Researcher: The target is a DUF2917 domain-containing protein from Verrucomicrobiales, possibly just one domain of it.

Target sequence: MQTILPNSVLTRFFTKDRSRPQIRRTELSSRGLLTETFSKGGGITCVRGSLWITRNGQPEDILLRAGDRLTCGRRSGFVIEALEDAVVEVVC

Starting nanobody: EVQLVESGGGLVQAGGSLGLSCSASGLDFSRSLMGWYRQAPGKQREFVARILRSGTPEYADTVKGRFTISRDNAKNTVYLQMNSLKPEDTAVYYCSSHERFGAEYWGQGTLVTVSS

In silico complex, binder last:
């Protein structure tokens, strides 16, 4: 049983809110796929490599290179295809 | 059978211009992501430019403002206009085609030599 540290530590445990943005980092091999949906919006960042992205229900393609970010609207879905080995960071 | 055939390479002085083209056959060109890569002697192949099905281009930082990629879907052809050429642009230039969720194809390459 672990002793709980002072109030400031406990406050962080009790005040942590699931509504805070969630950040997920995923490594993809070349031509690997990742599907993401955003009920409340979010973002897709290409950390390394290059990504070919399509939004569900839309005809247009999006290219992201390392350092590029795509802002994703509410109730949106995306298919992400790595054009080379890549690292994708998703904020929901 | 997919074929990508580059042309337009040659010798040019620094500061000059050169246009490359790539004719594609055996693929759904209008649905393909087309691009140009290059490989200098002793170096790994590097990205130069790519162009979405819609015609939206993307460039490597080292060529932005000097190179222009374009495509003609009716002719199944992608182009690379290279301006303000530098000796460090010397390389074999390869045409590429990427199918969405599918295969990647490469041409045989065309040599561009930029003399100082």
């Amino acid at each position: 049983m672990q002793t709980i540290l002072p109030n400031s530590v406990l406050t962080r445990f009790f005040t942590k809110d699931r509504s805070r943005p969630q950040i997920r980092r995923t490594e993809l091999s070349s031509r690997g796929l990742l599907t993401e949906t955003f009920s409340k919006g979010g973002g897709i960042t290409c950390v390394r490599g290059s990504l070919w992205i399509t939004r569900n229900g839309q005809p247009e393609d999006i290219l992201l290179r390392a350092g590029d970010r795509l802002t994703c609207g509410r109730r949106s879905g995306f298919v992400i295809e790595a054009l080379e080995d890549a690292v994708v960071e998703v904020v929901c | 059978e997919v074929q990508l055939v580059e042309s337009g390479g040659g010798l040019v002085q620094a500061g000059g211009s050169l246009g490359l083209s790539c004719s594609a056959s055996g693929l759904d060109f209008s649905r393909s992501l087309m691009g140009w890569y290059r490989q200098a002697p002793g170096k790994q192949r590097e990205f130069v430019a790519r162009i979405l099905r819609s015609g939206t281009p993307e460039y490597a930082d080292t060529v932005k403002g000097r190179f222009t990629i374009s495509r003609d879907n009716a002719k199944n052809t992608v182009y690379l206009q290279m301006n303000s050429l530098k000796p460090e642009d010397t390389a074999v230039y390869y045409c590429s085609s990427h199918e969405r969720f599918g295969a990647e194809y490469w041409g045989q390459g065309t040599l561009v030599t930029v003399s100082s």

Where does the nanobody sit?

Modeller: On a patch made mostly of strands, where target Trp52, Leu33, Leu63, Val79 and Leu83 offer nonpolar surface among the charged Arg31, Asp61, Arg65 and Glu81. Numbering is sequential along each chain, with no antibody scheme. All structures and binding outcomes here are predictions, not measurements.

Researcher: Does E58R+E99V+R100K outperform the starting design?

Modeller: No, it is predicted to underperform badly, with no reliable pose. In the starting design, CDR2's Glu58 forms a salt bridge with target Arg65, and CDR3's Arg100 forms one with target Glu81, while Glu99 only grazes the surface. Reversing the charge at 58 may cause repulsion, but the three changes can't be separated.

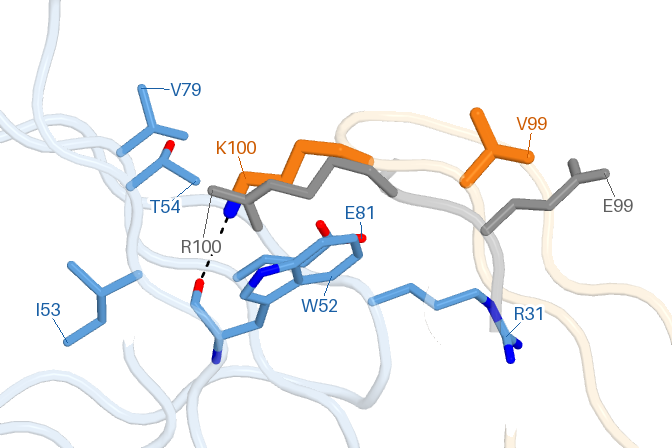
R100K and E99V near target Trp52, Thr54 and Glu81, with old side chains gray, new ones orange and target residues blue. Only one of the repeated predictions is pictured each time, with dashes for its possible hydrogen bonds; the text goes by what most predictions agree on, which may be fewer bonds.

Researcher: I'm thinking about R53H+E58W+F101Y. Worth it?

Modeller: Probably not; binding is predicted to fall steeply, and the placement becomes uncertain. Binder Arg53 pairs with target Asp61, so replacing it and Glu58 plausibly costs both CDR2 salt bridges. Tyrosine also adds a hydroxyl to CDR3's Phe101, which rests on target Leu33 and Val79.

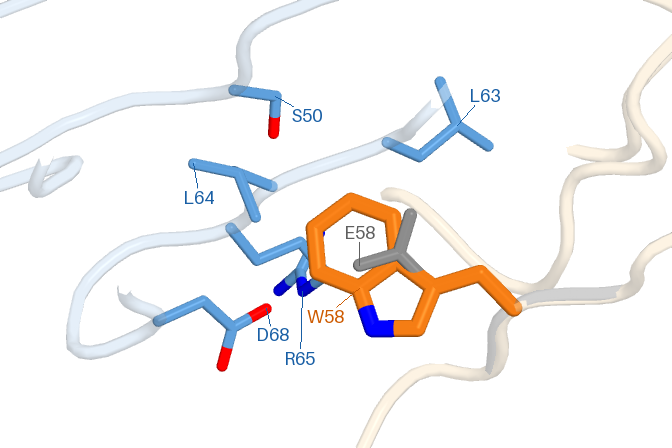
E58W laid onto the earlier pose, near target Leu63, Arg65 and Asp68.

Researcher: Characterise the effect of L33F+E58F+G102K.

Modeller: Very unfavourable: predicted binding suffers, and no dependable pose emerges. CDR1's Leu33 normally nestles against target Trp52, Leu63 and Leu83, where a rigid ring may fit poorly. Phe58 cannot pair with target Arg65, and the lysine replaces a CDR3 glycine that makes little contact.

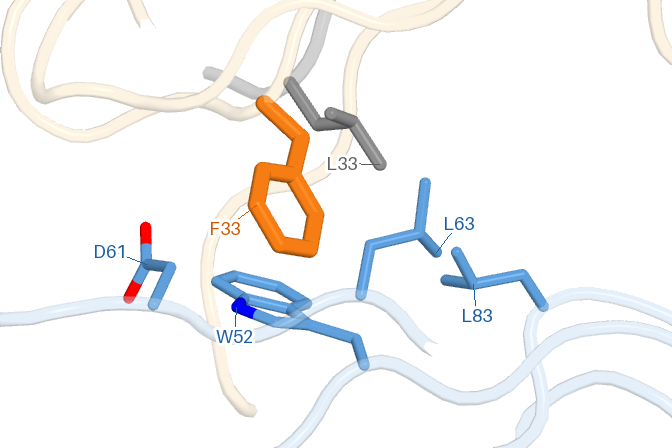
L33F beside target Trp52, Leu63 and Leu83.

Researcher: Does L33F+R53P+G102R weaken or strengthen the association?

Modeller: It weakens it in the model. Binder Phe33 keeps target Trp52 and Leu83 but loses Leu63. Pro53 trades the salt bridge to target Asp61 for packing against that residue and Trp52. Binder Arg102 gains a backbone hydrogen bond to target Arg31, apparently too little to compensate.

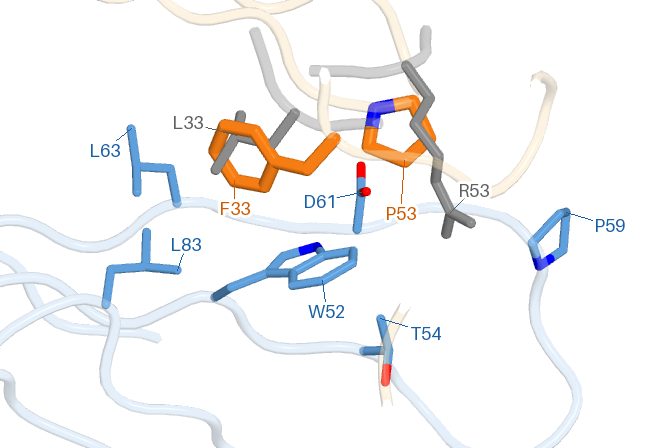
L33F and R53P near target Trp52, Asp61, Leu63 and Leu83.

Researcher: What verdict would you give R100S?

Modeller: Neutral; predicted binding is about flat. That is surprising, since binder Arg100 lies against target Trp52, hydrogen-bonds to Thr54 and the backbone of Trp52 and Val79, and pairs with Glu81. Serine only brushes them. New packing by binder Leu52 on target Ile62, and Arg53 on target Trp52 and Thr54, may offset the loss.

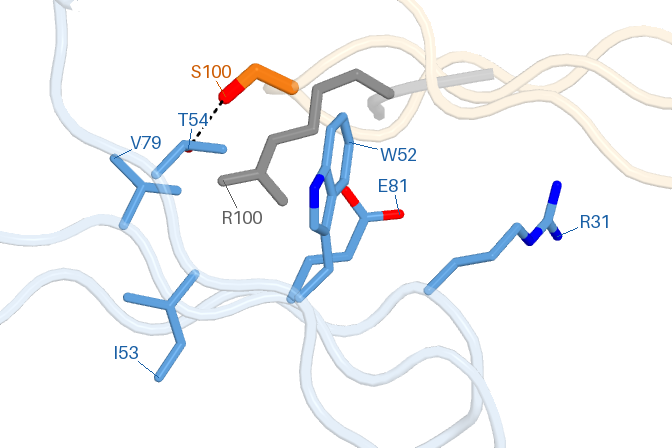
R100S near target Trp52, Thr54, Val79 and Glu81.

Researcher: Is L33F+R50T+R53N something I'd regret ordering?

Modeller: Probably; predicted binding gets much worse, without a trustworthy pose. Binder Leu33 and CDR2's Arg50 both cover target Leu63 and Leu83, and a short threonine may leave a gap there. Asn53 also lacks the charge to pair with target Asp61.

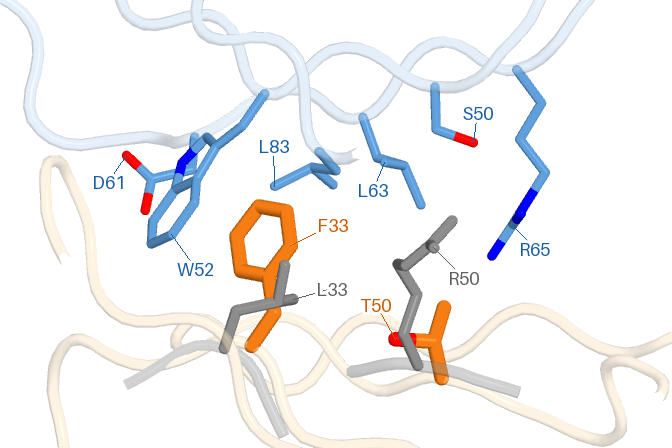
L33F and R50T near target Trp52, Leu63 and Leu83.

Researcher: Does R50L+R53Y+R100N outperform the parent sequence?

Modeller: No, it is predicted to underperform, and the pose shifts. Binder Tyr53 packs against target Trp52, Glu60 and Asp61, and both it and Ser54 hydrogen-bond to Asp61. But Leu50 retains only target Leu83, Asn100 retains only target Thr54, and binder Leu33 slips off target Leu63 and Leu83. Those losses seem to outweigh the gains.

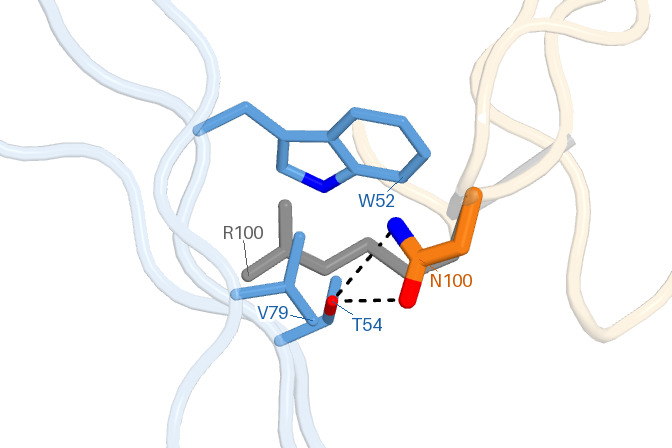
R100N near target Trp52, Thr54 and Val79, with the old binder laid onto the new pose.

Researcher: Would L33R+R50K+E58K be worth trying?

Modeller: Probably not; a large drop in binding is predicted, with no convincing placement. Arg33 brings charge to the binder position facing target Trp52, Leu63 and Leu83, Lys50 alters the neighbouring packing, and Lys58 would face the like-charged target Arg65. Any of these could contribute.

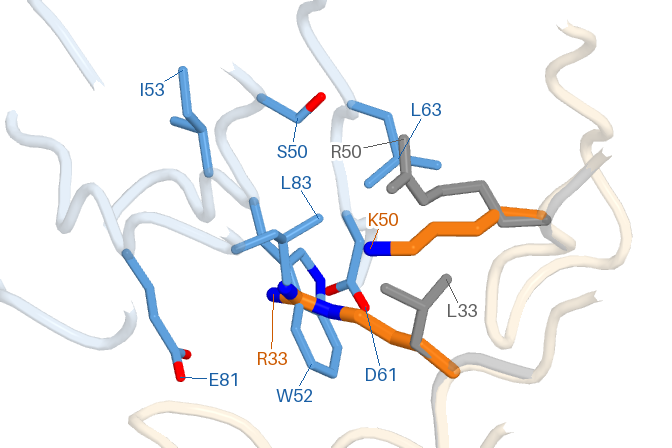
L33R and R50K laid onto the earlier pose, near target Trp52, Leu63 and Leu83.

Researcher: How would you characterise F101K?

Modeller: Favourable: predicted binding improves, and this becomes the parent sequence. Lysine still rests on target Leu33, though phenylalanine's contact with Val79 and backbone hydrogen bond to Glu81 disappear. In CDR2, Leu52 gains target Ile62, while Arg53 gains target Trp52 and a backbone hydrogen bond to Asp61. Positive charge may suit the vicinity of target Glu81, but no new salt bridge appears, so the local contacts don't explain the gain.

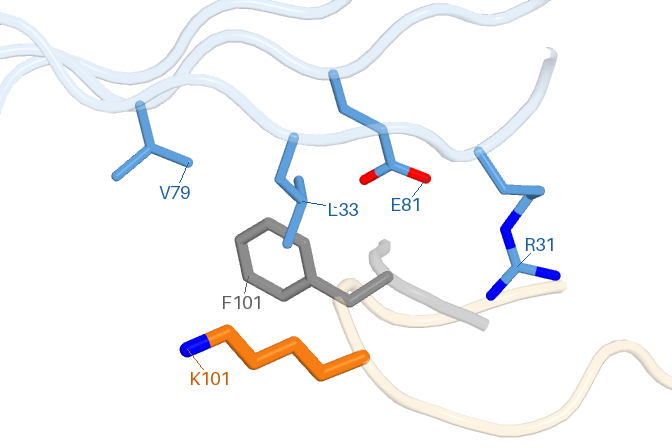
F101K near target Leu33, Val79 and Glu81.

Researcher: Does P57S+H98L+G102K weaken or strengthen the association?

Modeller: It is predicted to strengthen it, so all three changes carry forward. CDR3's Leu98 keeps histidine's packing on target Arg31 and Trp52 but drops a hydrogen bond to Glu81. Lys102 keeps the backbone hydrogen bond to target Arg31 that glycine makes in the parent sequence, and CDR2's Ser57, like proline, only skims target Leu63. Binder Glu99 gains a backbone hydrogen bond to Arg31 and Arg50 regains Leu63, while Arg53 loses its hold. No single change can be credited.

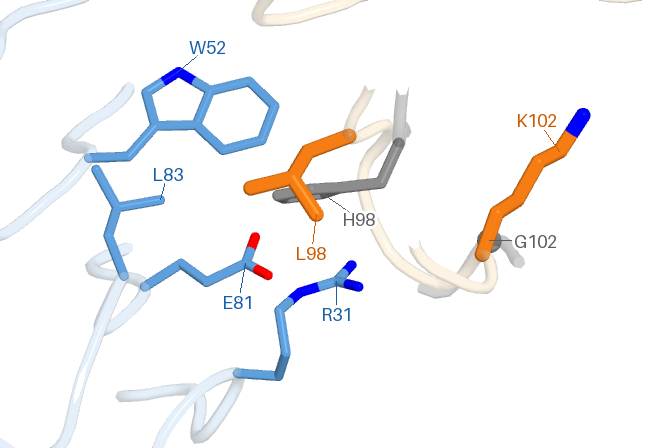
H98L and G102K near target Arg31, Trp52 and Glu81.

Researcher: Your verdict on E58Q+R100S+K102S?

Modeller: Strongly unfavourable; predicted binding goes far down. Binder Gln58 still hydrogen-bonds to target Ser50 but loses the Arg65 salt bridge. Ser100 touches target Trp52 but gives up Thr54 and Glu81, while Ser102 preserves the backbone bond to Arg31. R100S alone is tolerated in the starting design, so losing both salt bridges, or the altered background, may be what matters.

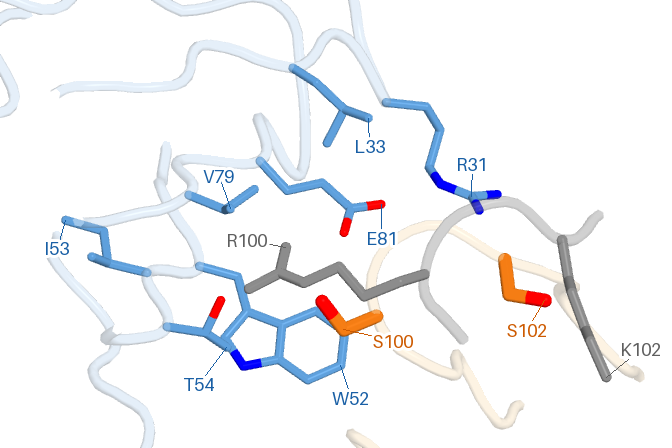
R100S and K102S near target Arg31, Trp52, Thr54 and Glu81.

Researcher: Would I regret ordering E99Y?

Modeller: Probably; binding is predicted to get worse. Binder Glu99's backbone hydrogen bond to target Arg31 goes, and tyrosine finds no lasting contact. Binder Arg50 also loses target Leu63, although Arg53 and Ser54 gain bonds to target Asp61. Since the lost bond uses the backbone, the side chain may act through loop shape.

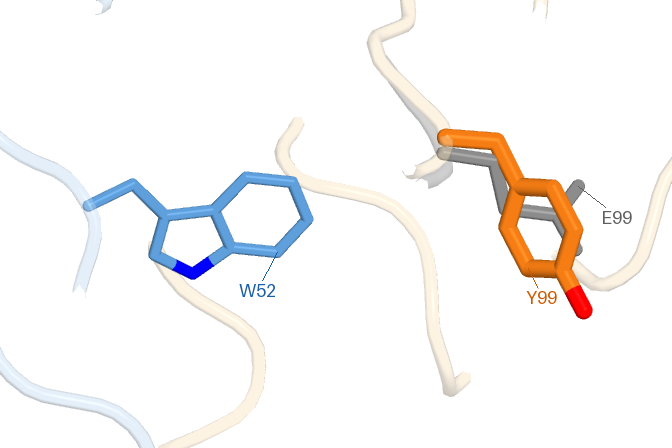
E99Y with target Trp52.

Researcher: Does L33V+R100S+K102S outperform the parent sequence?

Modeller: No, it falls far behind in the prediction, and its pose is unreliable. The shorter valine may not reach target Trp52 and Leu83 as binder Leu33 does. Ser100 cannot replace arginine's salt bridge to target Glu81, and the fate of Lys102's backbone bond to target Arg31 is unknown.

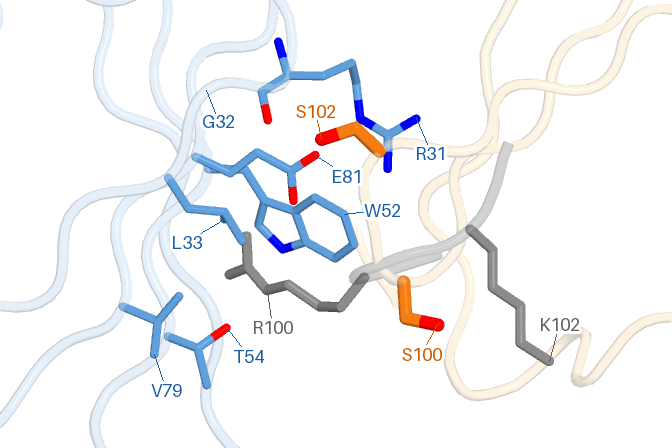
R100S and K102S laid onto the earlier pose, near target Arg31, Trp52 and Glu81.

Researcher: I'm considering L52I+R53Y+L98Q. Worth it?

Modeller: Probably, yes. A gain in binding is predicted, making this the parent sequence. Binder Ile52 keeps leucine's packing on target Trp52, Asp61, Ile62 and Leu63. Where Arg53 has no stable contact, Tyr53 lies against target Asp61 and hydrogen-bonds to it through the backbone, and binder Ser54 bonds to it too. Gln98 keeps target Trp52 and swaps Arg31 packing for a hydrogen bond to Glu81. Satisfying both acidic residues plausibly helps, though the changes aren't separated.

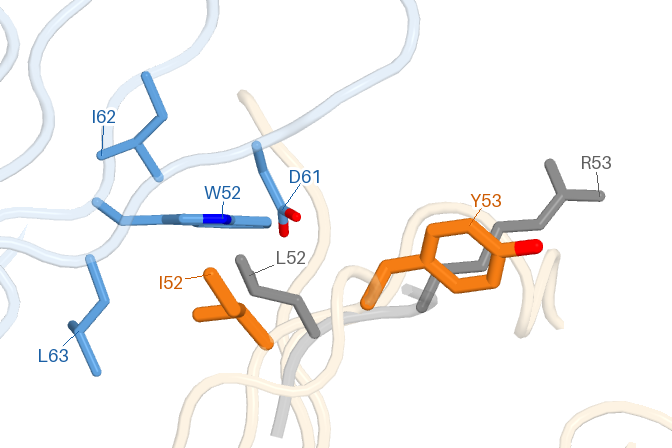
L52I and R53Y near target Trp52, Asp61, Ile62 and Leu63.

Researcher: Characterise the effect of R100N.

Modeller: Very unfavourable: predicted binding suffers greatly, and no credible pose remains. In this parent sequence, binder Arg100 spans target Trp52, Val79 and Glu81, with a hydrogen bond to Thr54 and a salt bridge to Glu81. Asparagine lacks that reach and charge. Given the starting design's tolerance of serine, reliance on arginine may depend on the surrounding sequence or on what replaces it.

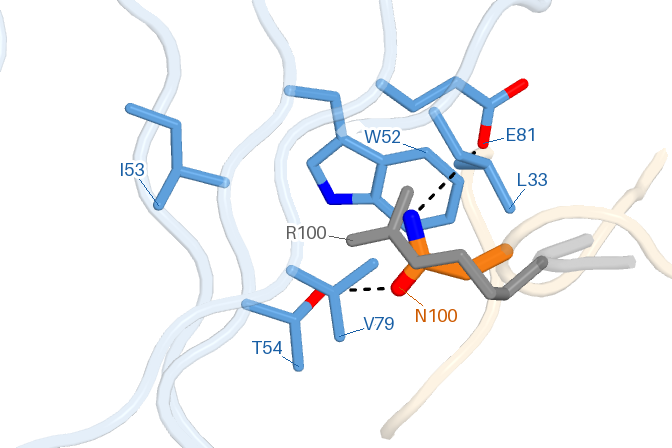
R100N near target Trp52, Thr54, Val79 and Glu81.

Researcher: Does Y53V+S54N+A103T weaken or strengthen the association?

Modeller: It weakens it sharply in the model. Binder Tyr53 and Ser54 grip target Asp61, whereas Val53 makes no lasting contact and Asn54 only grazes it. CDR3's Thr103 loses alanine's faint touch on target Arg31. Binder Ile52 also leaves target Trp52, and Arg100 leaves Val79. Losing the Asp61 network is the likeliest cause.

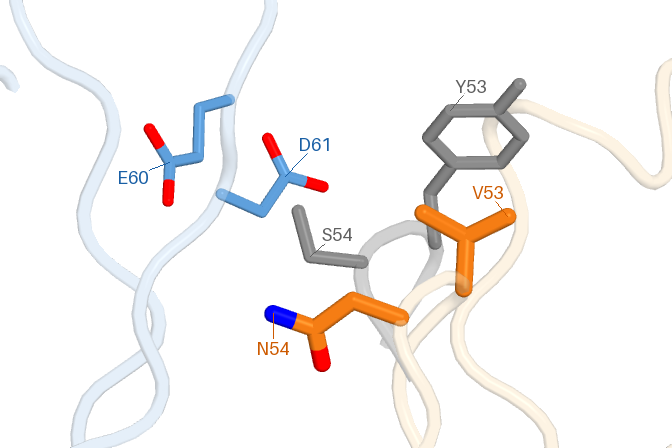
Y53V and S54N near target Glu60 and Asp61.

Researcher: Which design is best overall?

Modeller: The one from the L52I+R53Y+L98Q trial. It carries L52I+R53Y+P57S+H98Q+F101K+G102K relative to the start and is predicted to bind far better, with a confidently modelled interface.

Final sequence: EVQLVESGGGLVQAGGSLGLSCSASGLDFSRSLMGWYRQAPGKQREFVARIIYSGTSEYADTVKGRFTISRDNAKNTVYLQMNSLKPEDTAVYYCSSQERKKAEYWGQGTLVTVSS

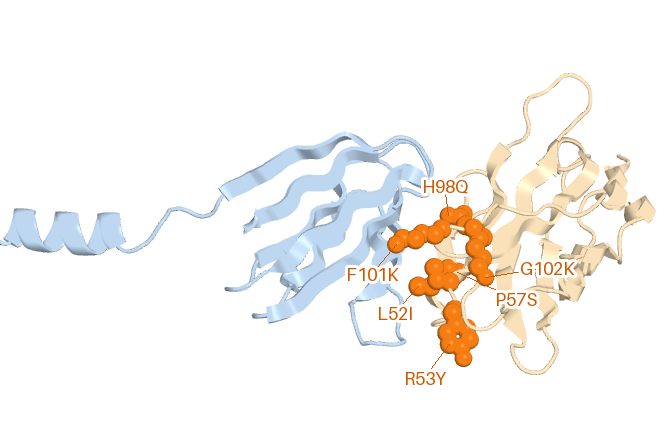
The whole final complex, with the target pale blue, the binder pale orange and side chains that differ from the start as orange spheres.

Researcher: So what does this target want from a binder?

Modeller: The predictions favour aliphatic side chains at binder positions 33 and 52, covering target Trp52 and nearby leucines, with the long Arg50 on target Leu83. They favour binder Tyr53 and Ser54 around target Asp61, and Glu58 beside target Ser50 and Arg65. In CDR3, they favour Gln98 and Arg100 engaging target Trp52 and Glu81, Glu99 left in place, and lysine over phenylalanine at 101.

They argue against tyrosine at 99, asparagine at 100, and replacing binder Tyr53 and Ser54 together. Every variant altering binder Leu33, Arg50 or Glu58 also fares worse, but always alongside other changes, so that caution is less certain.